An arginine stood out at this site on ribosomal protein L40E from Bacteroidota. It projected from a target helix and, in the starting complex, was flanked by acidic and aromatic side chains of a 94-residue minibinder.

Target sequence: MDIETARYITTYYYHLFSDEEKLALRHQHSTIKLSDREEDNHIKVTELYKEKGWLSDWQPALDLLKDGEDVFYINVAKRIMAESPHKVFLNYCSKCNGLARTPQAKQCRFCGYDWH

Starting binder: MKKTKLEEVKEGLKEMIEDYIEIIAKRDDEIKKELENLLKALDEVDNPFSIMIFFWEVEDLADKLIDMEDELSKEEIDKVLKDLDEVDKLIMEV

All structures and binding outcomes here were computed, and none was checked by experiment. Each variant was built on the best design so far, called the template, and compared with it.

The binder docked mainly through its third helix. Around the start of that helix, Asn47, Pro48, Phe49 and Met52 covered a patch formed by the target's Thr11, Tyr12, Tyr14, Leu25 and Tyr73. In the middle, the binder's Trp56, Glu59 and Asp60 surrounded that arginine, target Arg26. The far end ran toward the target's Arg37 and Val45.

## Variant 1

Asn47Ser, Ile53Ala, Asp60Ser and Leu84Lys together were predicted to diminish binding greatly. No reliable pose emerged, so only the old contacts offered clues. The binder's Asp60 had formed a salt bridge with target Arg26, which serine cannot do, and its Leu84 had rested on target Leu48 and Lys52, where a new lysine might be repelled. Binder positions 47 and 53 also lost bulk that had touched the target. The starting design remained the template.

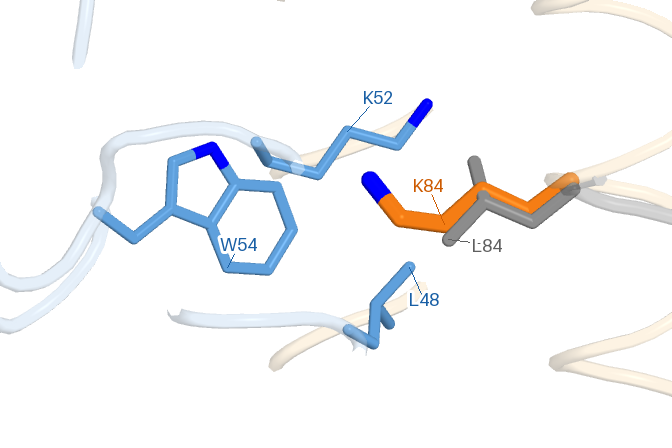
Leu84Lys near target Leu48, Lys52 and Trp54, laid onto the template's pose, with the old side chain gray, the new one orange and target residues blue. Throughout, dashed lines are the polar contacts of just the one model drawn; only those that persist from model to model count as bonds in the text.

## Variant 2

With Phe55Tyr, Asp60Asn, Asp67Asn and Glu69Arg, the design was predicted to bind worse, and its placement was uncertain. The two aspartates had paired with the target's Arg26 and Arg37, and asparagine keeps their shape without their charge. Binder positions 55 and 69 had only grazed the target, though the new arginine added positive charge near target Arg37. Poorer charge matching was a plausible cause, and the edits were dropped.

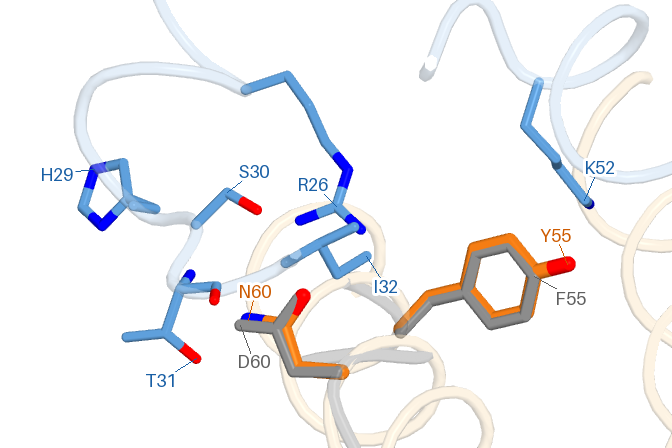
Asp60Asn and Phe55Tyr laid onto the template's pose, with target Arg26, His29, Ser30, Thr31, Ile32 and Lys52.

## Variant 3

Asp63Ala and Lys64Asp were predicted to boost binding greatly. The binder's Asp63 had touched target Ile32 and hydrogen-bonded to target Tyr49, whereas alanine simply packed against that tyrosine. Lys64 had made no lasting contact, but the aspartate replacing it formed a salt bridge with target Arg37.

The pose shifted too. The binder's Asp60 gave up a hydrogen bond to target Thr31, gained one to His29 and packed on Lys33, while binder Glu57 replaced Ile53 against target His29. A small side chain at 63 and a charge reversal at 64 may have let the helix seat better, though their shares could not be separated. This became the template.

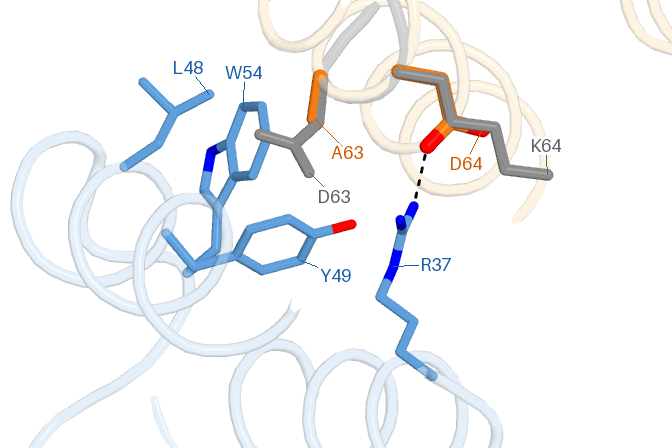
Asp63Ala and Lys64Asp with target Arg37, Leu48, Tyr49 and Trp54, the old binder laid onto the new pose.

## Variant 4

Phe49Thr alone was predicted to bind much worse. The phenylalanine had packed against the target's Thr11, Tyr14, Leu25 and Tyr73. Threonine kept the backbone hydrogen bond to target Thr11 and added hydrogen bonds to the backbone of Thr10 and Thr11, but no longer reached the leucine or either tyrosine. Polar contacts apparently could not make up for leaving this hydrophobic patch uncovered. The template was unchanged.

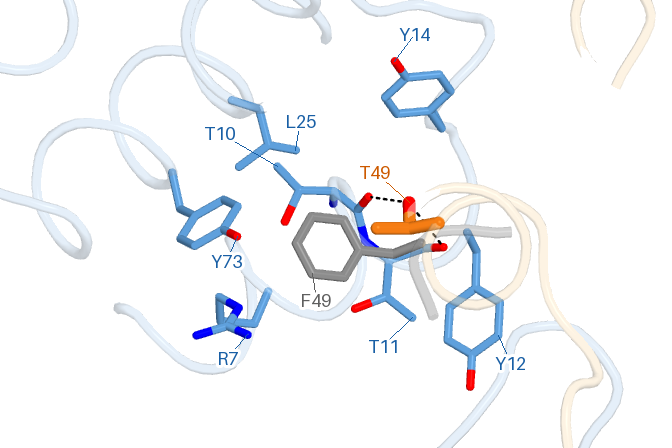
Phe49Thr among target Thr10, Thr11, Tyr14, Leu25 and Tyr73.

## Variant 5

The pair Pro48Gly and Leu81Val was predicted to diminish binding. The binder's proline had packed on target Tyr12, while glycine only brushed Tyr14. Nearby, binder Asn47 lost its packing on target Thr11, and Phe49 lost its backbone hydrogen bond to the same residue. Binder Leu81 had hardly touched the target, so the likelier explanation was that flexible glycine loosened the start of the helix. Neither edit was kept.

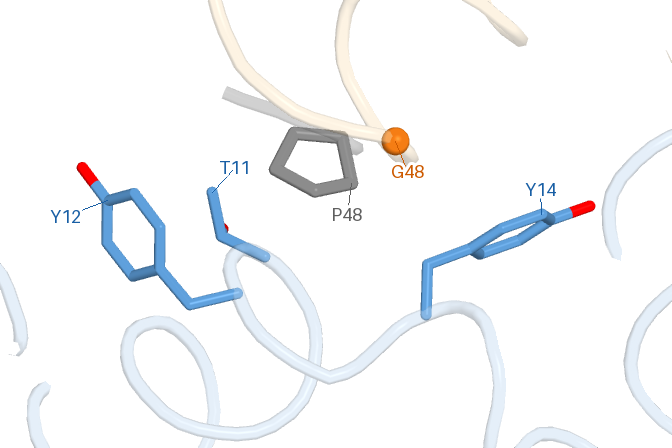
Pro48Gly beside target Thr11, Tyr12 and Tyr14.

## Variant 6

Combining Pro48Ala, Glu59Leu, Asp60Phe and Ala63Ile was predicted to diminish binding sharply, and left no dependable pose. Both binder acids had paired with target Arg26, and hydrophobic replacements could offer it no countercharge. Isoleucine may also have crowded target Tyr49, while the proline that had lain on target Tyr12 was gone. Variant 3 stayed the template.

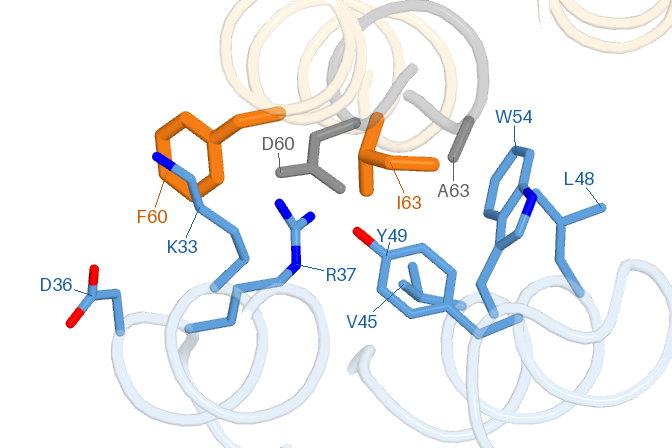
Asp60Phe and Ala63Ile with target Lys33, Arg37, Leu48, Tyr49 and Trp54.

## Variant 7

Asp64Glu was predicted to bind far worse. The salt bridge to target Arg37 survived, but neighboring contacts rearranged. The binder's Ala63 moved from target Tyr49 to Leu48, and its Ile66 and Asp67 lost their packing on target Leu48 and Val45. Binder Glu57 gained a salt bridge to target Lys33, and Asp60 gained packing on target Tyr49. The extra methylene may have nudged the helix out of place, although the contacts did not fully explain so large a loss. Aspartate was retained.

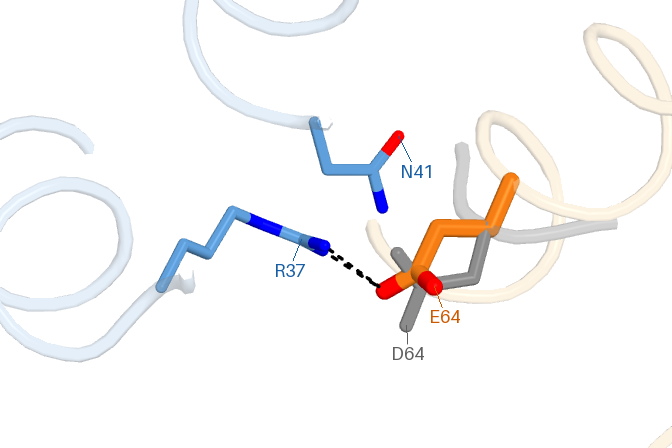
Asp64Glu next to target Arg37 and Asn41.

## Variant 8

A design carrying Met52Leu and Ala63Glu was predicted to bind much worse and could not be placed with confidence. The binder's methionine had packed on target Tyr14, and its alanine on target Tyr49. Leucine was the milder change, whereas glutamate put a long, charged side chain where a methyl group had fitted. That made position 63 the stronger suspect, without proving it. Both edits were discarded.

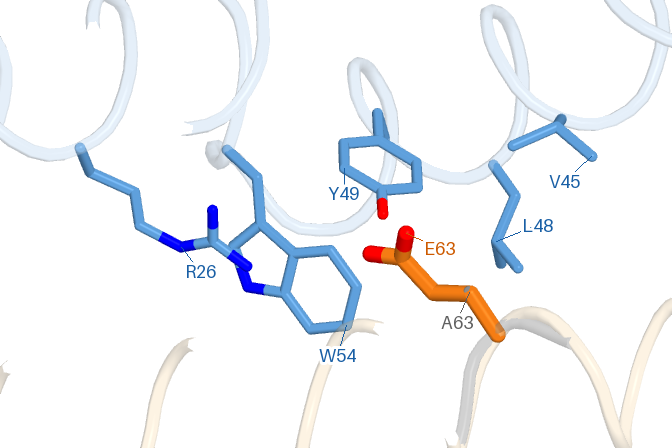
Ala63Glu laid onto the template's pose, with target Arg26, Val45, Leu48, Tyr49 and Trp54.

## Variant 9

Asn47Gln, Phe49Leu, Glu59Thr and Asp60Tyr were predicted to diminish binding severely. Glutamine kept the packing on target Thr11 and Tyr12, and leucine retained most of the phenylalanine's partners, though not target Tyr73 or the backbone hydrogen bond. The pose shifted, with the new threonine hydrogen-bonding to target Tyr49 and the new tyrosine lying against target Lys33 and Arg37. Neither could replace the salt bridges to target Arg26, which was probably the larger cost. The template stood.

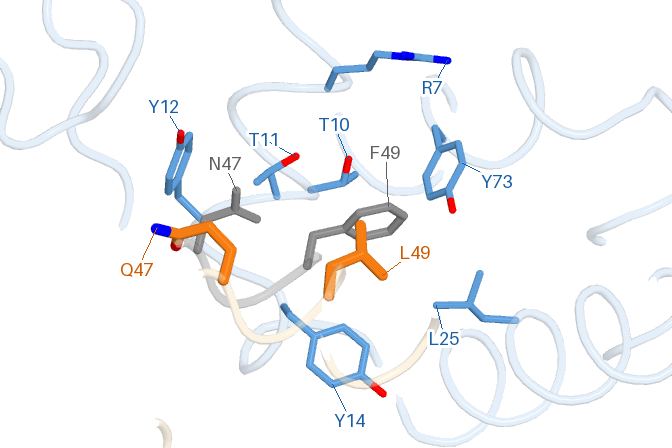
Phe49Leu and Asn47Gln with target Thr11, Tyr12, Tyr14, Leu25 and Tyr73.

## Variant 10

Phe49Leu, Ser50Asp, Met52Ile and Asp67Glu together were predicted to boost binding. Here leucine kept the backbone hydrogen bond to target Thr11 and packed on Thr11, Tyr14 and Tyr73, missing only Leu25. An aromatic ring was evidently not essential at binder position 49. Isoleucine took over the methionine's contact with target Tyr14, and position 50 still had no steady partner.

The binder's Asp67 had packed on target Val45, whereas the longer glutamate reached target Lys44 and formed a salt bridge. That may have helped, despite binder Ile66 slipping off target Leu48, but no edit was isolated. All four went into the new template.

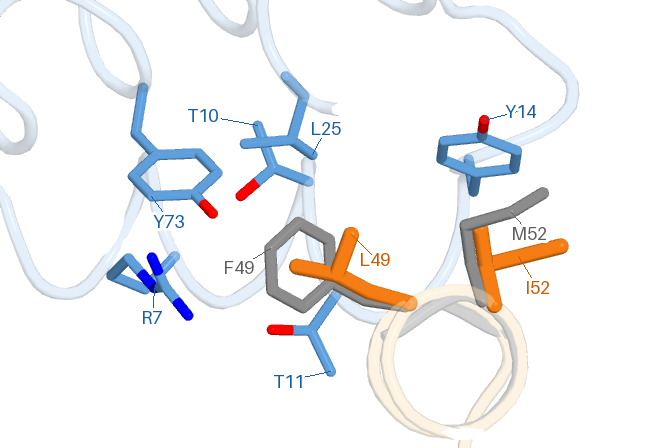
Phe49Leu and Met52Ile against target Thr11, Tyr14, Leu25 and Tyr73.

## Variant 11

Gly12Ala left predicted binding essentially unchanged. This position lay in the binder's first helix and made no steady target contact with either residue. Alanine generally suits a helix better than glycine, but no benefit showed at the interface, and the edit was not kept.

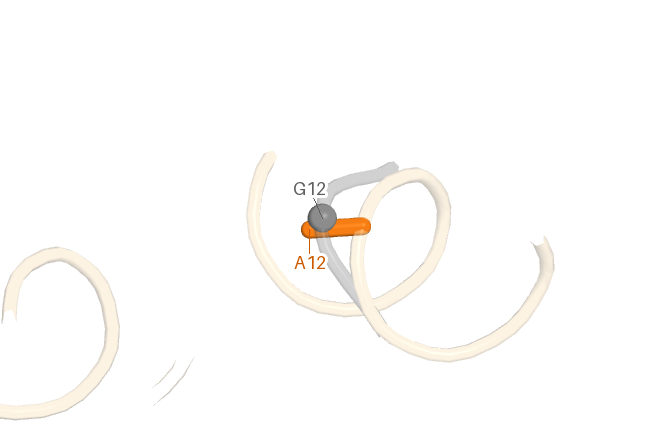
Gly12Ala, with no target residue close enough to be drawn.

## Variant 12

The set Asn47Asp, Pro48Tyr, Glu57Leu and Ala63Leu was predicted to bind far worse, with no trustworthy pose. The binder's Asn47 and Pro48 had both lain against target Tyr12, and its Glu57 against target His29. Binder Ala63 had sat in light contact with the target's Leu48, Tyr49 and Trp54. Extra bulk at 48 or 63 could have pushed the helix away, but the cause remained unresolved. Variant 10 was still the template.

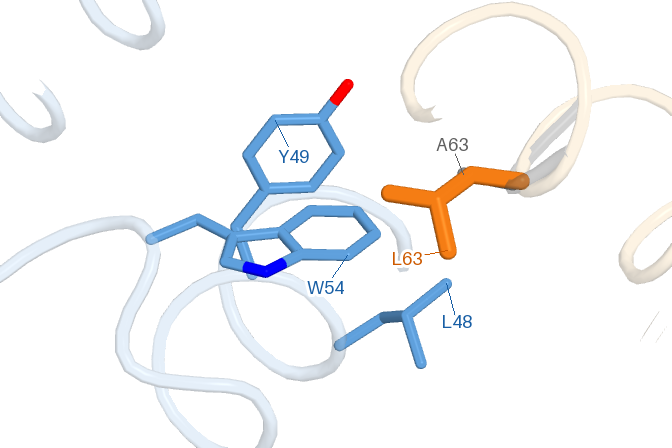
Ala63Leu laid onto the template's pose, beside target Leu48, Tyr49 and Trp54.

## Variant 13

Introducing Asn47Asp, Glu59Arg, Asp60Arg and Glu67Gln was predicted to diminish binding heavily, and the model found no convincing placement. Arginines now replaced the acids that had paired with target Arg26, presumably turning attraction into repulsion. Glutamine also removed the charge that had engaged target Lys44. None of these edits was carried forward.

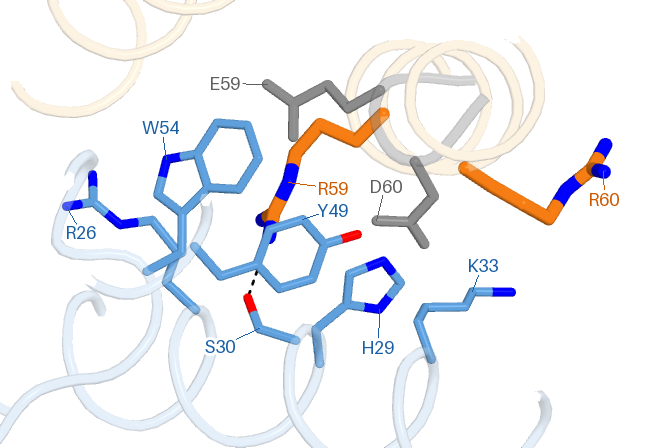
Asp60Arg and Glu59Arg with target Arg26, His29, Lys33, Tyr49 and Trp54.

## Variant 14

With Leu49Ala, Ile53Leu, Glu59Phe and Ala63Arg, the binder was predicted to bind much worse. The pose moved, and the alanine at 49 touched only target Tyr12, losing the leucine's packing and backbone hydrogen bond. Binder Leu53 now lay on target Thr11 and Tyr12, which Asn47 had left. The phenylalanine still packed on target Trp54 but could form no salt bridge with Arg26.

The new arginine hydrogen-bonded to target Ser30 and packed on target Lys33, Tyr49 and Trp54. These contacts apparently did not compensate for the lost anchors, and the template was kept.

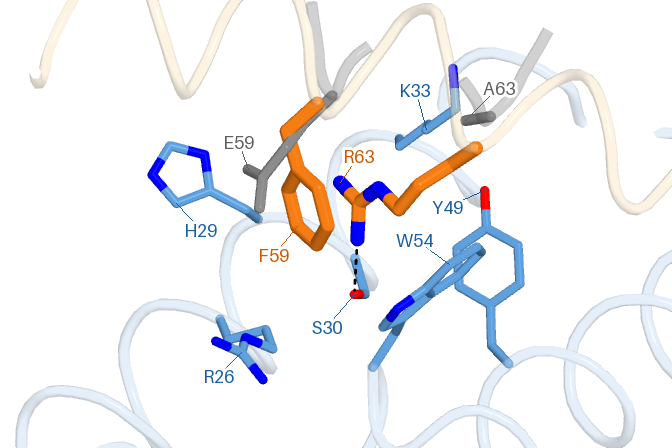
Ala63Arg and Glu59Phe with target Arg26, Ser30, Lys33, Tyr49 and Trp54, the old binder laid onto the new pose.

## Variant 15

Trp56Tyr by itself was predicted to boost binding. Tyrosine packed on the same target residues as tryptophan had: Leu25, Arg26 and His29. Elsewhere, binder Glu59 gained a hydrogen bond to target Trp54 and binder Ile66 returned to target Leu48, while binder Leu49 lost touch with target Tyr14. The smaller ring may have let the helix settle more comfortably while still covering the same surface. This design became the template.

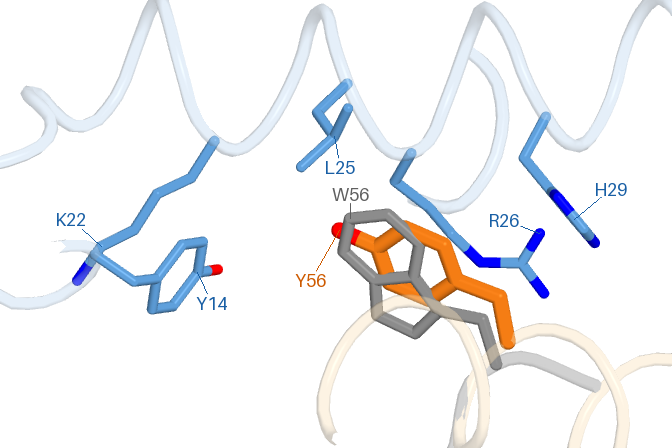
Trp56Tyr among target Tyr14, Lys22, Leu25, Arg26 and His29.

## Variant 16

Glu30Lys and Ile51Val were predicted to bind about as well as the template. Neither binder position, one in the second helix and one in the third, had a steady target contact before or after. Even a charge reversal seemed to matter little away from the interface. The edits were left out.

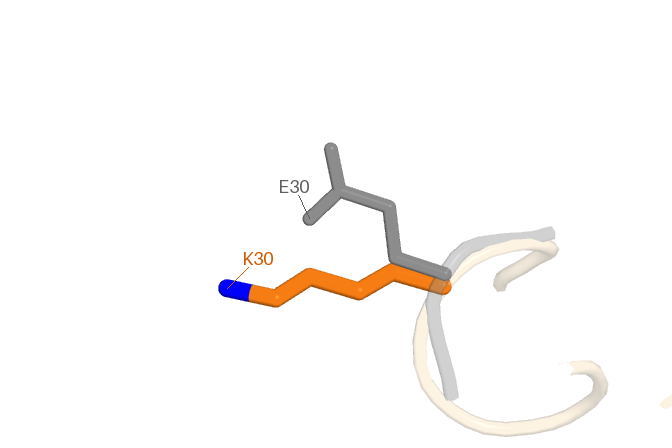
Glu30Lys, with no target residue near enough to show.

## Variant 17

Lys2Leu and Asp70Glu made no appreciable difference to predicted binding. Binder position 2 lay in the N-terminal loop and position 70 at the far end of the third helix, and neither engaged the target consistently in either form. The template did not change.

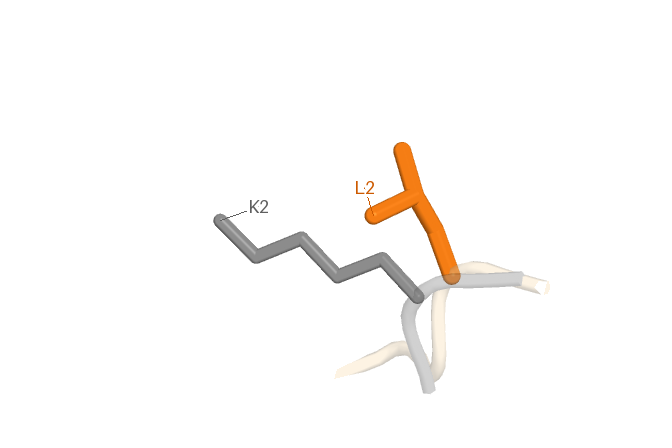
Lys2Leu, with no target residue in drawing range.

## Variant 18

Gly12Ala paired with Glu69Ser was predicted to diminish binding. In this template the binder's Glu69 formed a salt bridge with target Lys44, whereas short, neutral serine made no steady contact. Binder Glu57 gained a salt bridge to target Lys33, apparently without making up the difference. Since Gly12Ala had been neutral on an earlier template, the lost glutamate was the likely cause. Both edits were dropped.

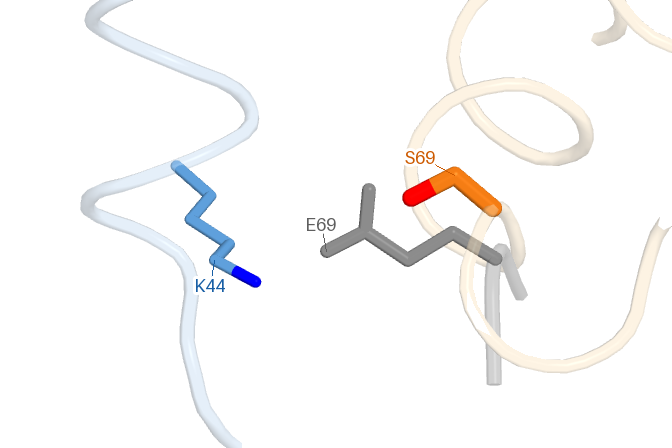
Glu69Ser beside target Lys44.

## The resulting design

Variant 15 was the best overall, with a confidently modelled interface, and was predicted to bind far better than the starting design. It carried Phe49Leu, Ser50Asp, Met52Ile, Trp56Tyr, Asp63Ala, Lys64Asp and Asp67Glu.

Final binder: MKKTKLEEVKEGLKEMIEDYIEIIAKRDDEIKKELENLLKALDEVDNPLDIIIFFYEVEDLAADLIEMEDELSKEEIDKVLKDLDEVDKLIMEV

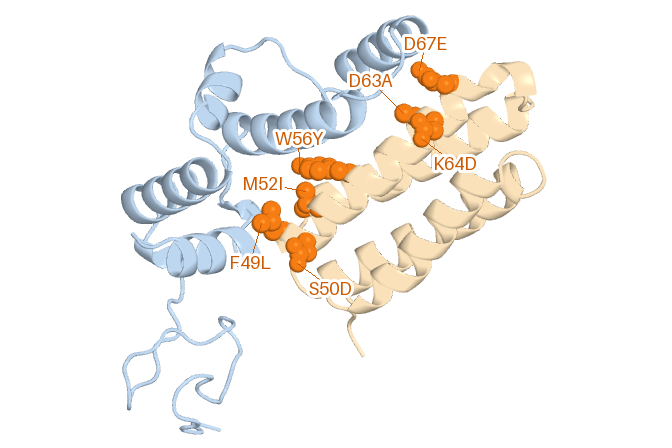
The whole final complex, with the target pale blue, the binder pale orange and side chains that differ from the start as orange spheres.

## What the target wanted

The predictions favored a helix with nonpolar packing at one end and acids along its middle and far end. Binder Asn47 and Pro48 covered target Tyr12, and Ile52 covered target Tyr14. Position 49 did best with a sizeable hydrophobic residue, leucine or phenylalanine, packed against target Thr11 and Tyr73, with its backbone hydrogen-bonded to Thr11. At binder position 56, tyrosine was preferred to tryptophan against target Leu25, Arg26 and His29.

The target's basic residues called for acids on the binder: Glu59 and Asp60 for Arg26, Asp64 and Glu67 for Arg37, and Glu69 for Lys44. Length mattered as well as charge, since glutamate could not stand in for aspartate at 64. At binder position 63, facing target Tyr49, the predictions favored small, nonpolar alanine.

They disfavored a short polar residue at binder position 49, and probably glycine at 48. Every variant that replaced the acid at 59 or 60, or enlarged Ala63, was also predicted to bind worse, although those edits always came with others. Edits confined to positions without target contacts offered no predicted gain.